# Recognition at the histidine-rich site of archaemetzincin

A glutamate set among three histidines, the signature of a zinc metalloprotease, distinguishes this site on archaemetzincin from Dehalogenimonas. Nothing here was measured: every structure and effect is a computed prediction.

Target sequence, possibly a single domain: MPRSQQVIPNSGSISFSADNKSGRIILGLISPLPGGVLSALSEHLQKEFSVPVETLELNWNVSFAFNRRRNQYSSPKILNRLKAVPQRTGDKLLAIVDVDLYCPDYDFIFGEADAEEGIATLSTHRLEEGTNDTKLISKRIVKEATHEIGHLFNLGHCEDPKCVMSFSVGDLSQIDAKSASVCLPCKSPAPASRSNTTAN

Starting minibinder: MKGIYITAIPSDKPKSIVAALKNLAESSPYTESGVRLFLRIVGILMEKHKDDPELQKKLEEIKEEFLKEYEEVLKEKQ

Backbone model:
Amino acid sequence: MPRSQQVIPNSGSISFSADNKSGRIILGLISPLPGGVLSALSEHLQKEFSVPVETLELNWNVSFAFNRRRNQYSSPKILNRLKAVPQRTGDKLLAIVDVDLYCPDYDFIFGEADAEEGIATLSTHRLEEGTNDTKLISKRIVKEATHEIGHLFNLGHCEDPKCVMSFSVGDLSQIDAKSASVCLPCKSPAPASRSNTTAN
Amino acid sequence: MKGIYITAIPSDKPKSIVAALKNLAESSPYTESGVRLFLRIVGILMEKHKDDPELQKKLEEIKEEFLKEYEEVLKEKQ
């Protein structure tokens, strides 16, 4: 039976789906992550989103984003520079920094995601608050990185506080209580709604 | 801006609270679950800051605008 010759060589679902419908997740390290955290995050993202995960050592000097008055770094300026990083269609690029980030009107942020451009920032700086427990900090990093990547896959916020896509308004304990996983309802296609309009 | 998500725990400063709620409103789908999330979050913020009448008014205005838009979306689907 020639099933492999009829389906697989050039026209199989592997070729059609792998490059045209999904890209890679690229973890752009502006600041290094502890080795165990990087491995755990990469394995989690690959399992969660079913795409390859690669690491790119950007190693940028972020002084171009520094705001002396705030003693913080502008996430929008970092995002804007990420646009110059070469990407294939469908790639999702998350830049990870260890400095304190801000956006206008915010005192600080954990991250920022531009779903249309496929780029995001994540700062580990505020995720270390209130603890020296490296395991707890690592779990926070995995959860918030997964959250930003979820936005790049066009996921909005979830009403379930246990979902990684939940919206946090309280404190870090809300992050500590949620899962690192996207819930099943968030993986389902939405009905005709504002999310369709917002995606455009 | 469409497609921009900002992840933060808002500070107690009114400007940060308003910015966070507006970002949520702009990114929330007009589905039952999206509306439930938005209303829960605005309720938490209003309760947390109940002693700030100026902020209460701003949060109420954002809530009313969101619900008006949702009502219009529902009517178009009928």

Residues numbered up to 78 belong to the binder, and those above 100 to the target. The binder began with a short strand paired against the target's, and with its following loop and two helices on the neighbouring surface. Each step mutated the reference, the best design up to that point.

## The acidic loops and the strand edge

The first step changed Ser16 to Asp in the first helix, where the serine grazed the target's Asp105, Tyr106 and Asp107. Predicted affinity turned out far lower. The aspartate hydrogen-bonded to the backbone of Asp107 but brought two negative charges together, and their repulsion probably outweighed the bond.

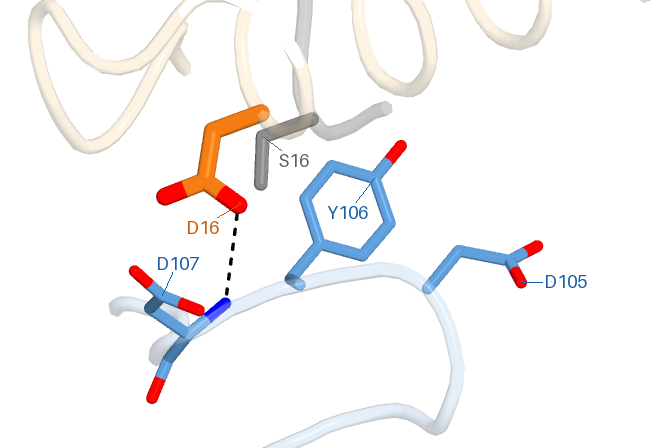
Ser16 to Asp beside Asp105, Tyr106 and Asp107, with the old side chain gray, the new one orange and target residues blue. Dashes in these pictures mark polar contacts in a single prediction; the description keeps to bonds found in a majority of the models.

Next came Thr7 to Tyr in the strand. The threonine had backbone hydrogen bonds to Phe110 and Gly111, packed against Phe110 and His147, and hydrogen-bonded to Glu148. In predicted binding, this was a setback from the reference. Tyrosine merely brushed Gly111, suggesting that its ring was too bulky to let the strands pair here.

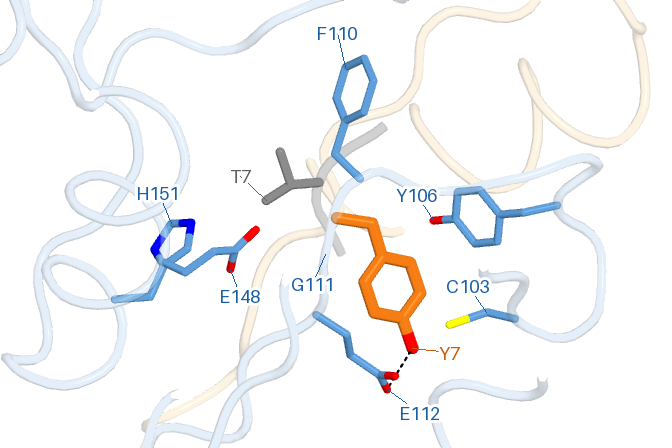
Thr7 to Tyr amid Phe110, Gly111, Glu148 and His151.

Lys13 to Ala, Thr31 to Leu and Arg36 to Glu were made together. Lys13 and Arg36 had formed salt bridges with Asp107 and Glu159 respectively, while Thr31 skimmed Ser193. The combination produced a large loss in predicted binding, and the binder could not be placed reliably. Removing both bridges and reversing one charge was a plausible cause, though no mutation was isolated.

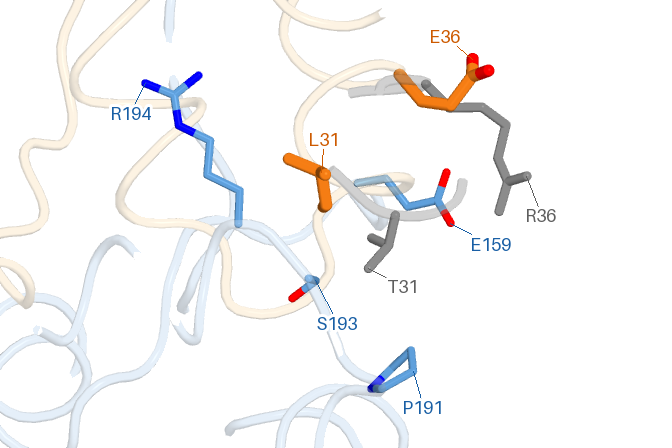
Thr31 to Leu and Arg36 to Glu, overlaid on the reference pose near Glu159 and Ser193.

Lys13 to Asn altered only the loop residue that bridged to Asp107. Predicted affinity came out higher, and this design became the reference. Asparagine hydrogen-bonded to Asp107, while Tyr5 reached Gly156 and Leu45 reached Val169. The shorter side chain may have let the binder settle more closely.

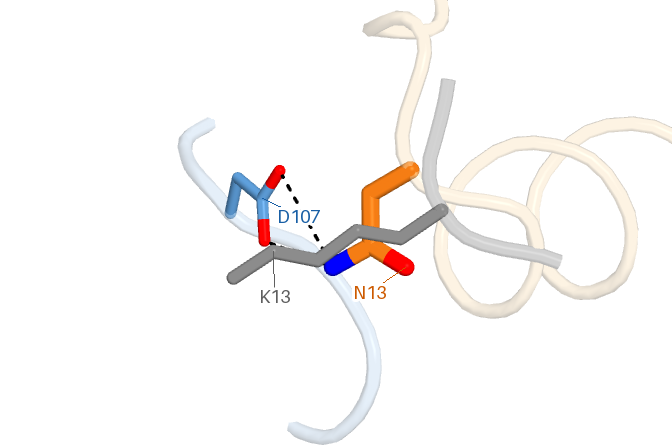
Lys13 to Asn next to Asp107.

## Around Phe167 and the outer rim

The next step combined Ile9 to Tyr, Arg36 to Ser and Arg40 to Phe. Ile9 had nestled among Phe110, Ser168 and Gly170 through Leu172. Arg36 and Arg40 held Glu159 by its charge and its backbone respectively. For modelled binding, this was a long way back from the reference. Tyr9 hydrogen-bonded to Glu144 and Lys178, but both bonds to Glu159 vanished, perhaps costing more than the tyrosine supplied.

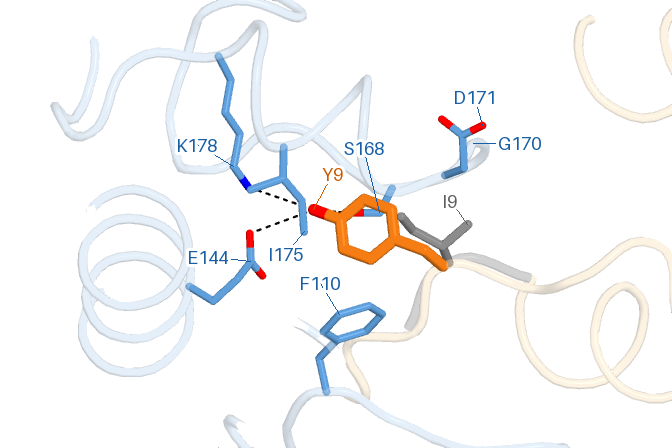
Ile9 to Tyr among Phe110, Glu144, Ile175 and Lys178.

Ile41 to Glu replaced a second-helix residue resting on Phe167. It produced a loss in predicted binding. Glutamate touched both Phe167 and Val169, but these nonpolar neighbours probably offered little compensation for stripping water from a charge.

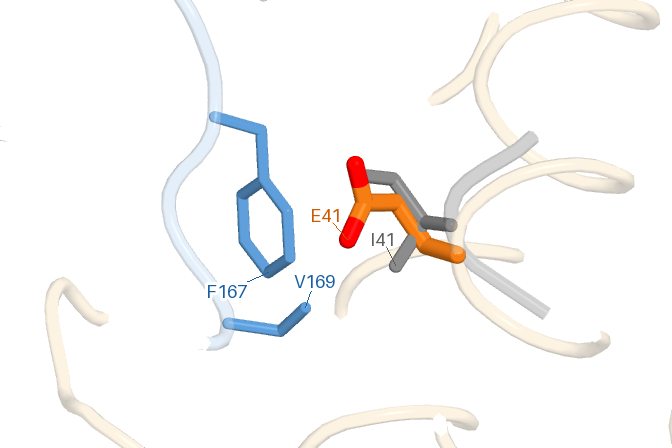
Ile41 to Glu against Phe167 and Val169.

Arg36 to Lys, Leu37 to Tyr and Lys48 to Leu followed. Arg36 had bridged to Glu159, Leu37 lay along His157 through Glu159, and Lys48 just reached Gly170. Computed affinity proved far lower. Tyr37 hydrogen-bonded to the backbones of Cys158 and Phe167, but neither Lys36 nor Leu48 held a lasting contact. Keeping the positive charge had not preserved the salt bridge, one possible contributor to the loss.

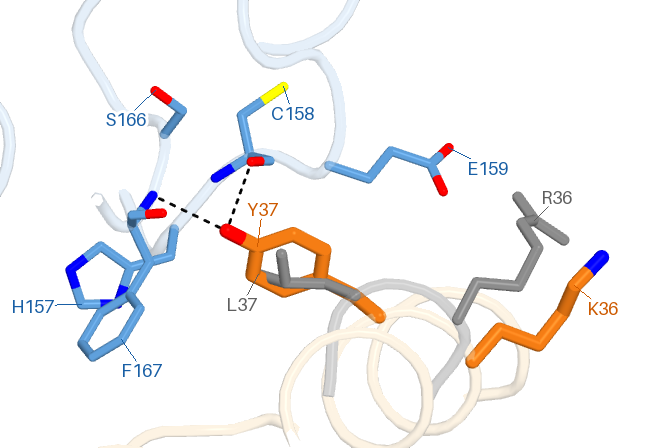
Leu37 to Tyr and Arg36 to Lys near Cys158, Glu159 and Phe167.

Lys77 to Glu changed a third-helix residue with no persistent target contact. In predicted binding, it was neither a gain nor a loss, and the reference stood. Glutamate reached Arg194, apparently too peripheral a contact to matter.

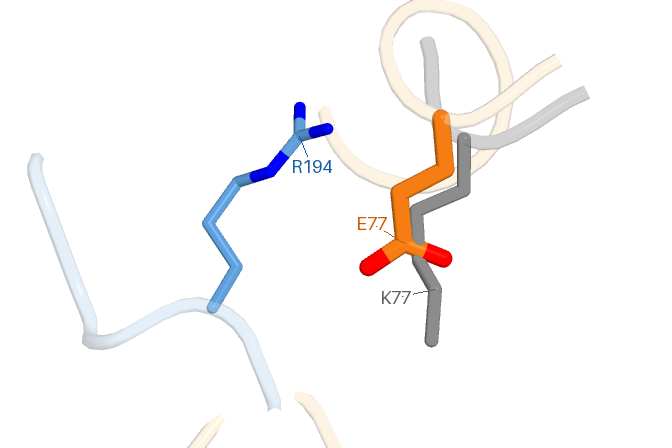
Lys77 to Glu near Arg194.

## The loop after the binder's strand

Ser11 to Tyr replaced a side chain hydrogen-bonded to Asp107. It produced a gain in predicted binding and was carried forward. Tyrosine lay against Gly170, while Ile9 gained contact with Val169 and Pro10 with Phe167. Glycine leaves its backbone open to a flat ring, and this packing seemed to outweigh the hydrogen bonds to Asp107 lost from positions 11 and 13.

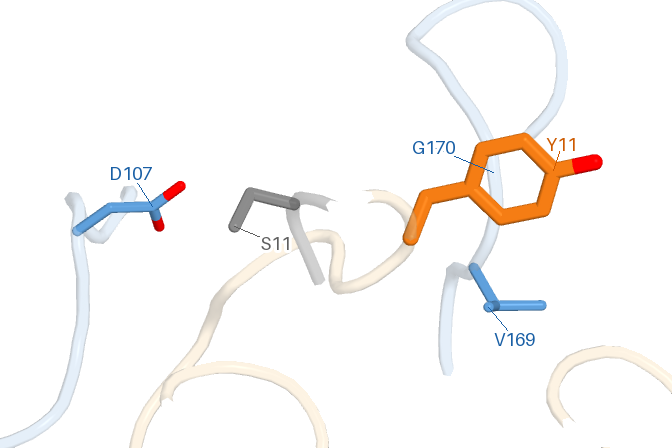
Ser11 to Tyr with Asp107, Val169 and Gly170.

Ala8 to Tyr, Ser27 to Thr and Gln56 to Leu came together. Ala8 had touched Tyr106, Ser27 grazed His157 and Thr198, and Gln56 had no regular partner. Predicted affinity turned out higher, and all three entered the reference. Tyr8 packed along Tyr106, Asp107 and Phe108 and hydrogen-bonded to Asp107, whereas Thr27 only skimmed His157 and Leu56 stayed unengaged. These contacts pointed to the tyrosine, although it was never tested alone.

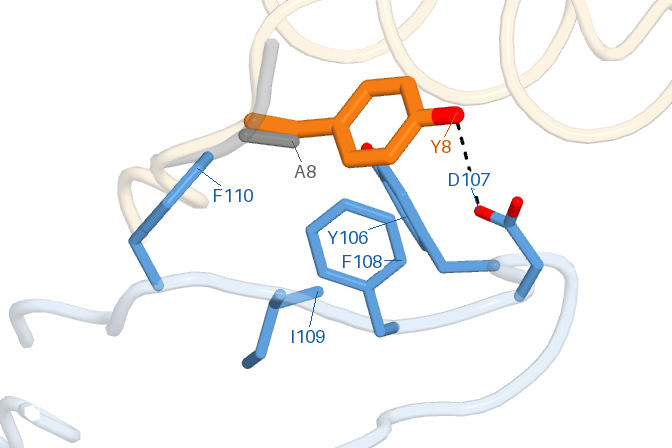
Ala8 to Tyr alongside Tyr106, Asp107 and Phe108.

Ile9 to Met altered the residue enclosed by Phe110, Ser168 through Leu172, and Ile175. In modelled binding, it was level with the reference and was not kept. Methionine lost Val169 and Gly170 but retained the rest, suggesting a pocket tolerant of either nonpolar chain.

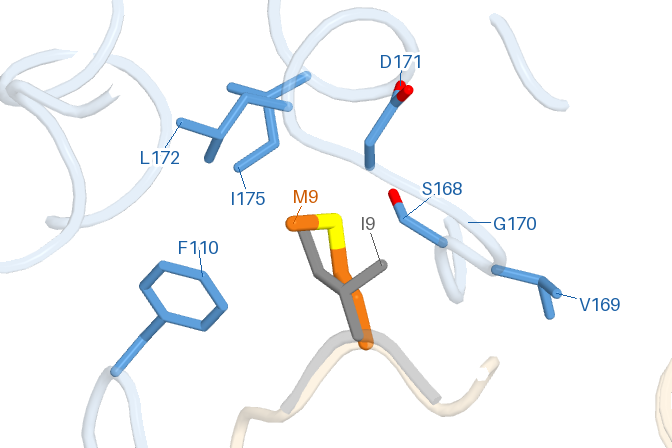
Ile9 to Met among Phe110, Leu172 and Ile175.

## The strand and its flanking contacts

Ile6 to Asn replaced a strand residue packed against Cys103, Tyr106 and Ile109. It produced a large loss in predicted binding. The binder shifted, Asn6 kept only Ile109 of those partners while its backbone bonded to His157, and Tyr5 lost its pairing with Ala113. The isoleucine had probably anchored the strand in a hydrophobic patch unsuited to an amide.

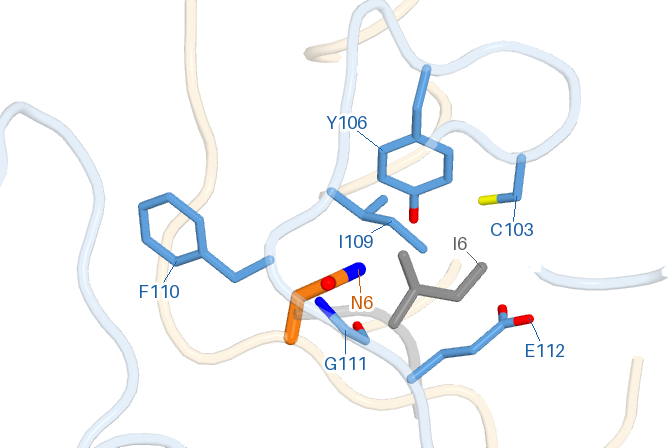
Ile6 to Asn near Cys103, Tyr106 and Ile109.

Tyr5 to Trp enlarged a residue that paired with Ala113 and lay against His151, Gly156 and His157. Predicted affinity was essentially unchanged, so tyrosine stayed. Tryptophan kept everything except His157, suggesting that either ring could cover this surface.

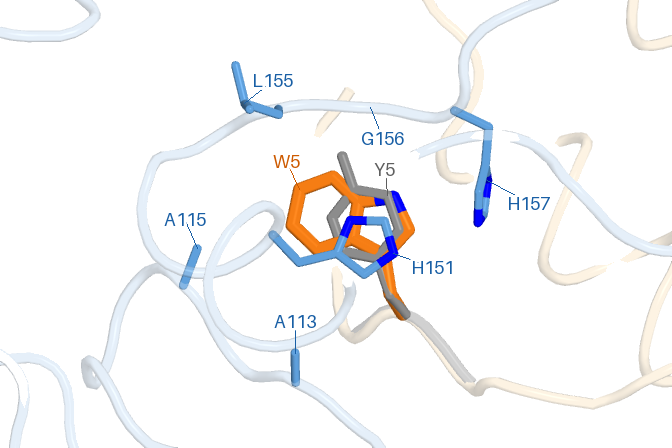
Tyr5 to Trp beside Ala113, His151, Gly156 and His157.

Tyr5 to Ile was then combined with Asn13 to Arg and Leu37 to Tyr. Besides Tyr5's contacts, this involved Asn13's with Asp107 and Leu37's with His157, Glu159 and Phe167. For predicted binding, it was a major retreat from the reference. Ile5 kept its backbone pairing but packed only on His151, Arg13 lay on Phe108 near the like-charged Arg126, and Tyr37 again bonded to the Phe167 backbone. Reduced packing, repulsion or the bulkier Tyr37 could each have contributed.

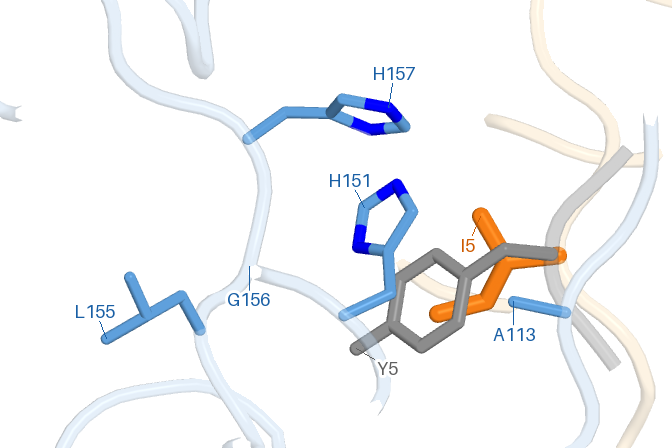
Tyr5 to Ile beside Ala113, His151, Gly156 and His157.

Another step joined Tyr8 to Trp, Asn23 to Met and Leu24 to Gln. Tyr8 had spanned Tyr106 through Phe108, Asn23 brushed Tyr106, and Leu24 packed against His157 and Phe167. Together they produced a large loss in computed binding. Trp8 kept only Tyr106, Met23 touched His157, and Gln24 hydrogen-bonded to His157 but left Phe167. Losing the Asp107 hydrogen bond and the leucine's packing may both have mattered.

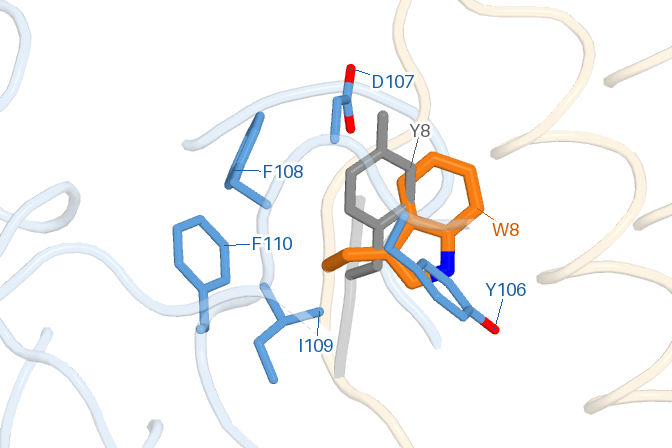
Tyr8 to Trp alongside Tyr106, Asp107 and Phe108.

Ile41 to Phe changed a residue that now touched both Phe167 and Val169. Predicted affinity turned out lower. Phenylalanine retained only Phe167, and Tyr11 left Gly170. Since glutamate had also fared worse here, the position seemed to need both nonpolar character and a compact shape.

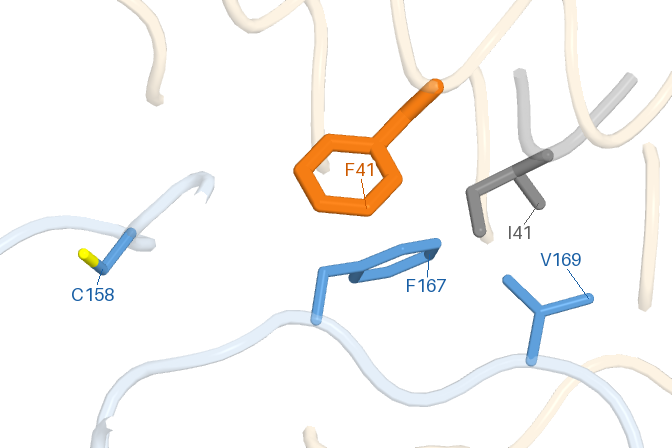
Ile41 to Phe near Phe167 and Val169.

## What the site asks of a binder

The best design carried Ala8 to Tyr, Ser11 to Tyr, Lys13 to Asn, Ser27 to Thr and Gln56 to Leu. It was predicted to bind far better than the starting design, with a confidently modelled interface.

Final sequence: MKGIYITYIPYDNPKSIVAALKNLAETSPYTESGVRLFLRIVGILMEKHKDDPELLKKLEEIKEEFLKEYEEVLKEKQ

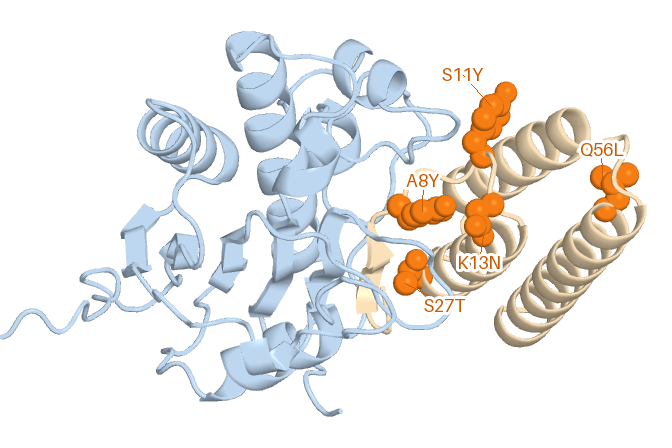
The final complex, with the target pale blue, the binder pale orange and side chains that differ from the start as orange spheres.

The predictions favored a strand paired with the target's Phe110, Gly111 and Ala113, carrying an aromatic ring at 5, a hydrophobic anchor at 6 and a small hydrogen-bonding threonine at 7, facing Glu148. In the loop they favored isoleucine or methionine at 9, tyrosine at 11 against Gly170, asparagine at 13 and probably tyrosine at 8. On the helices they favored isoleucine at 41 against Phe167 and Val169. Leucines at 24 and 37 and arginines at 36 and 40 also appeared worth keeping, though they were changed only in combinations.

The predictions disfavored a negative charge at 16 beside Asp107, a polar side chain at 6, a bulky ring at 7, and either an acid or a ring at 41.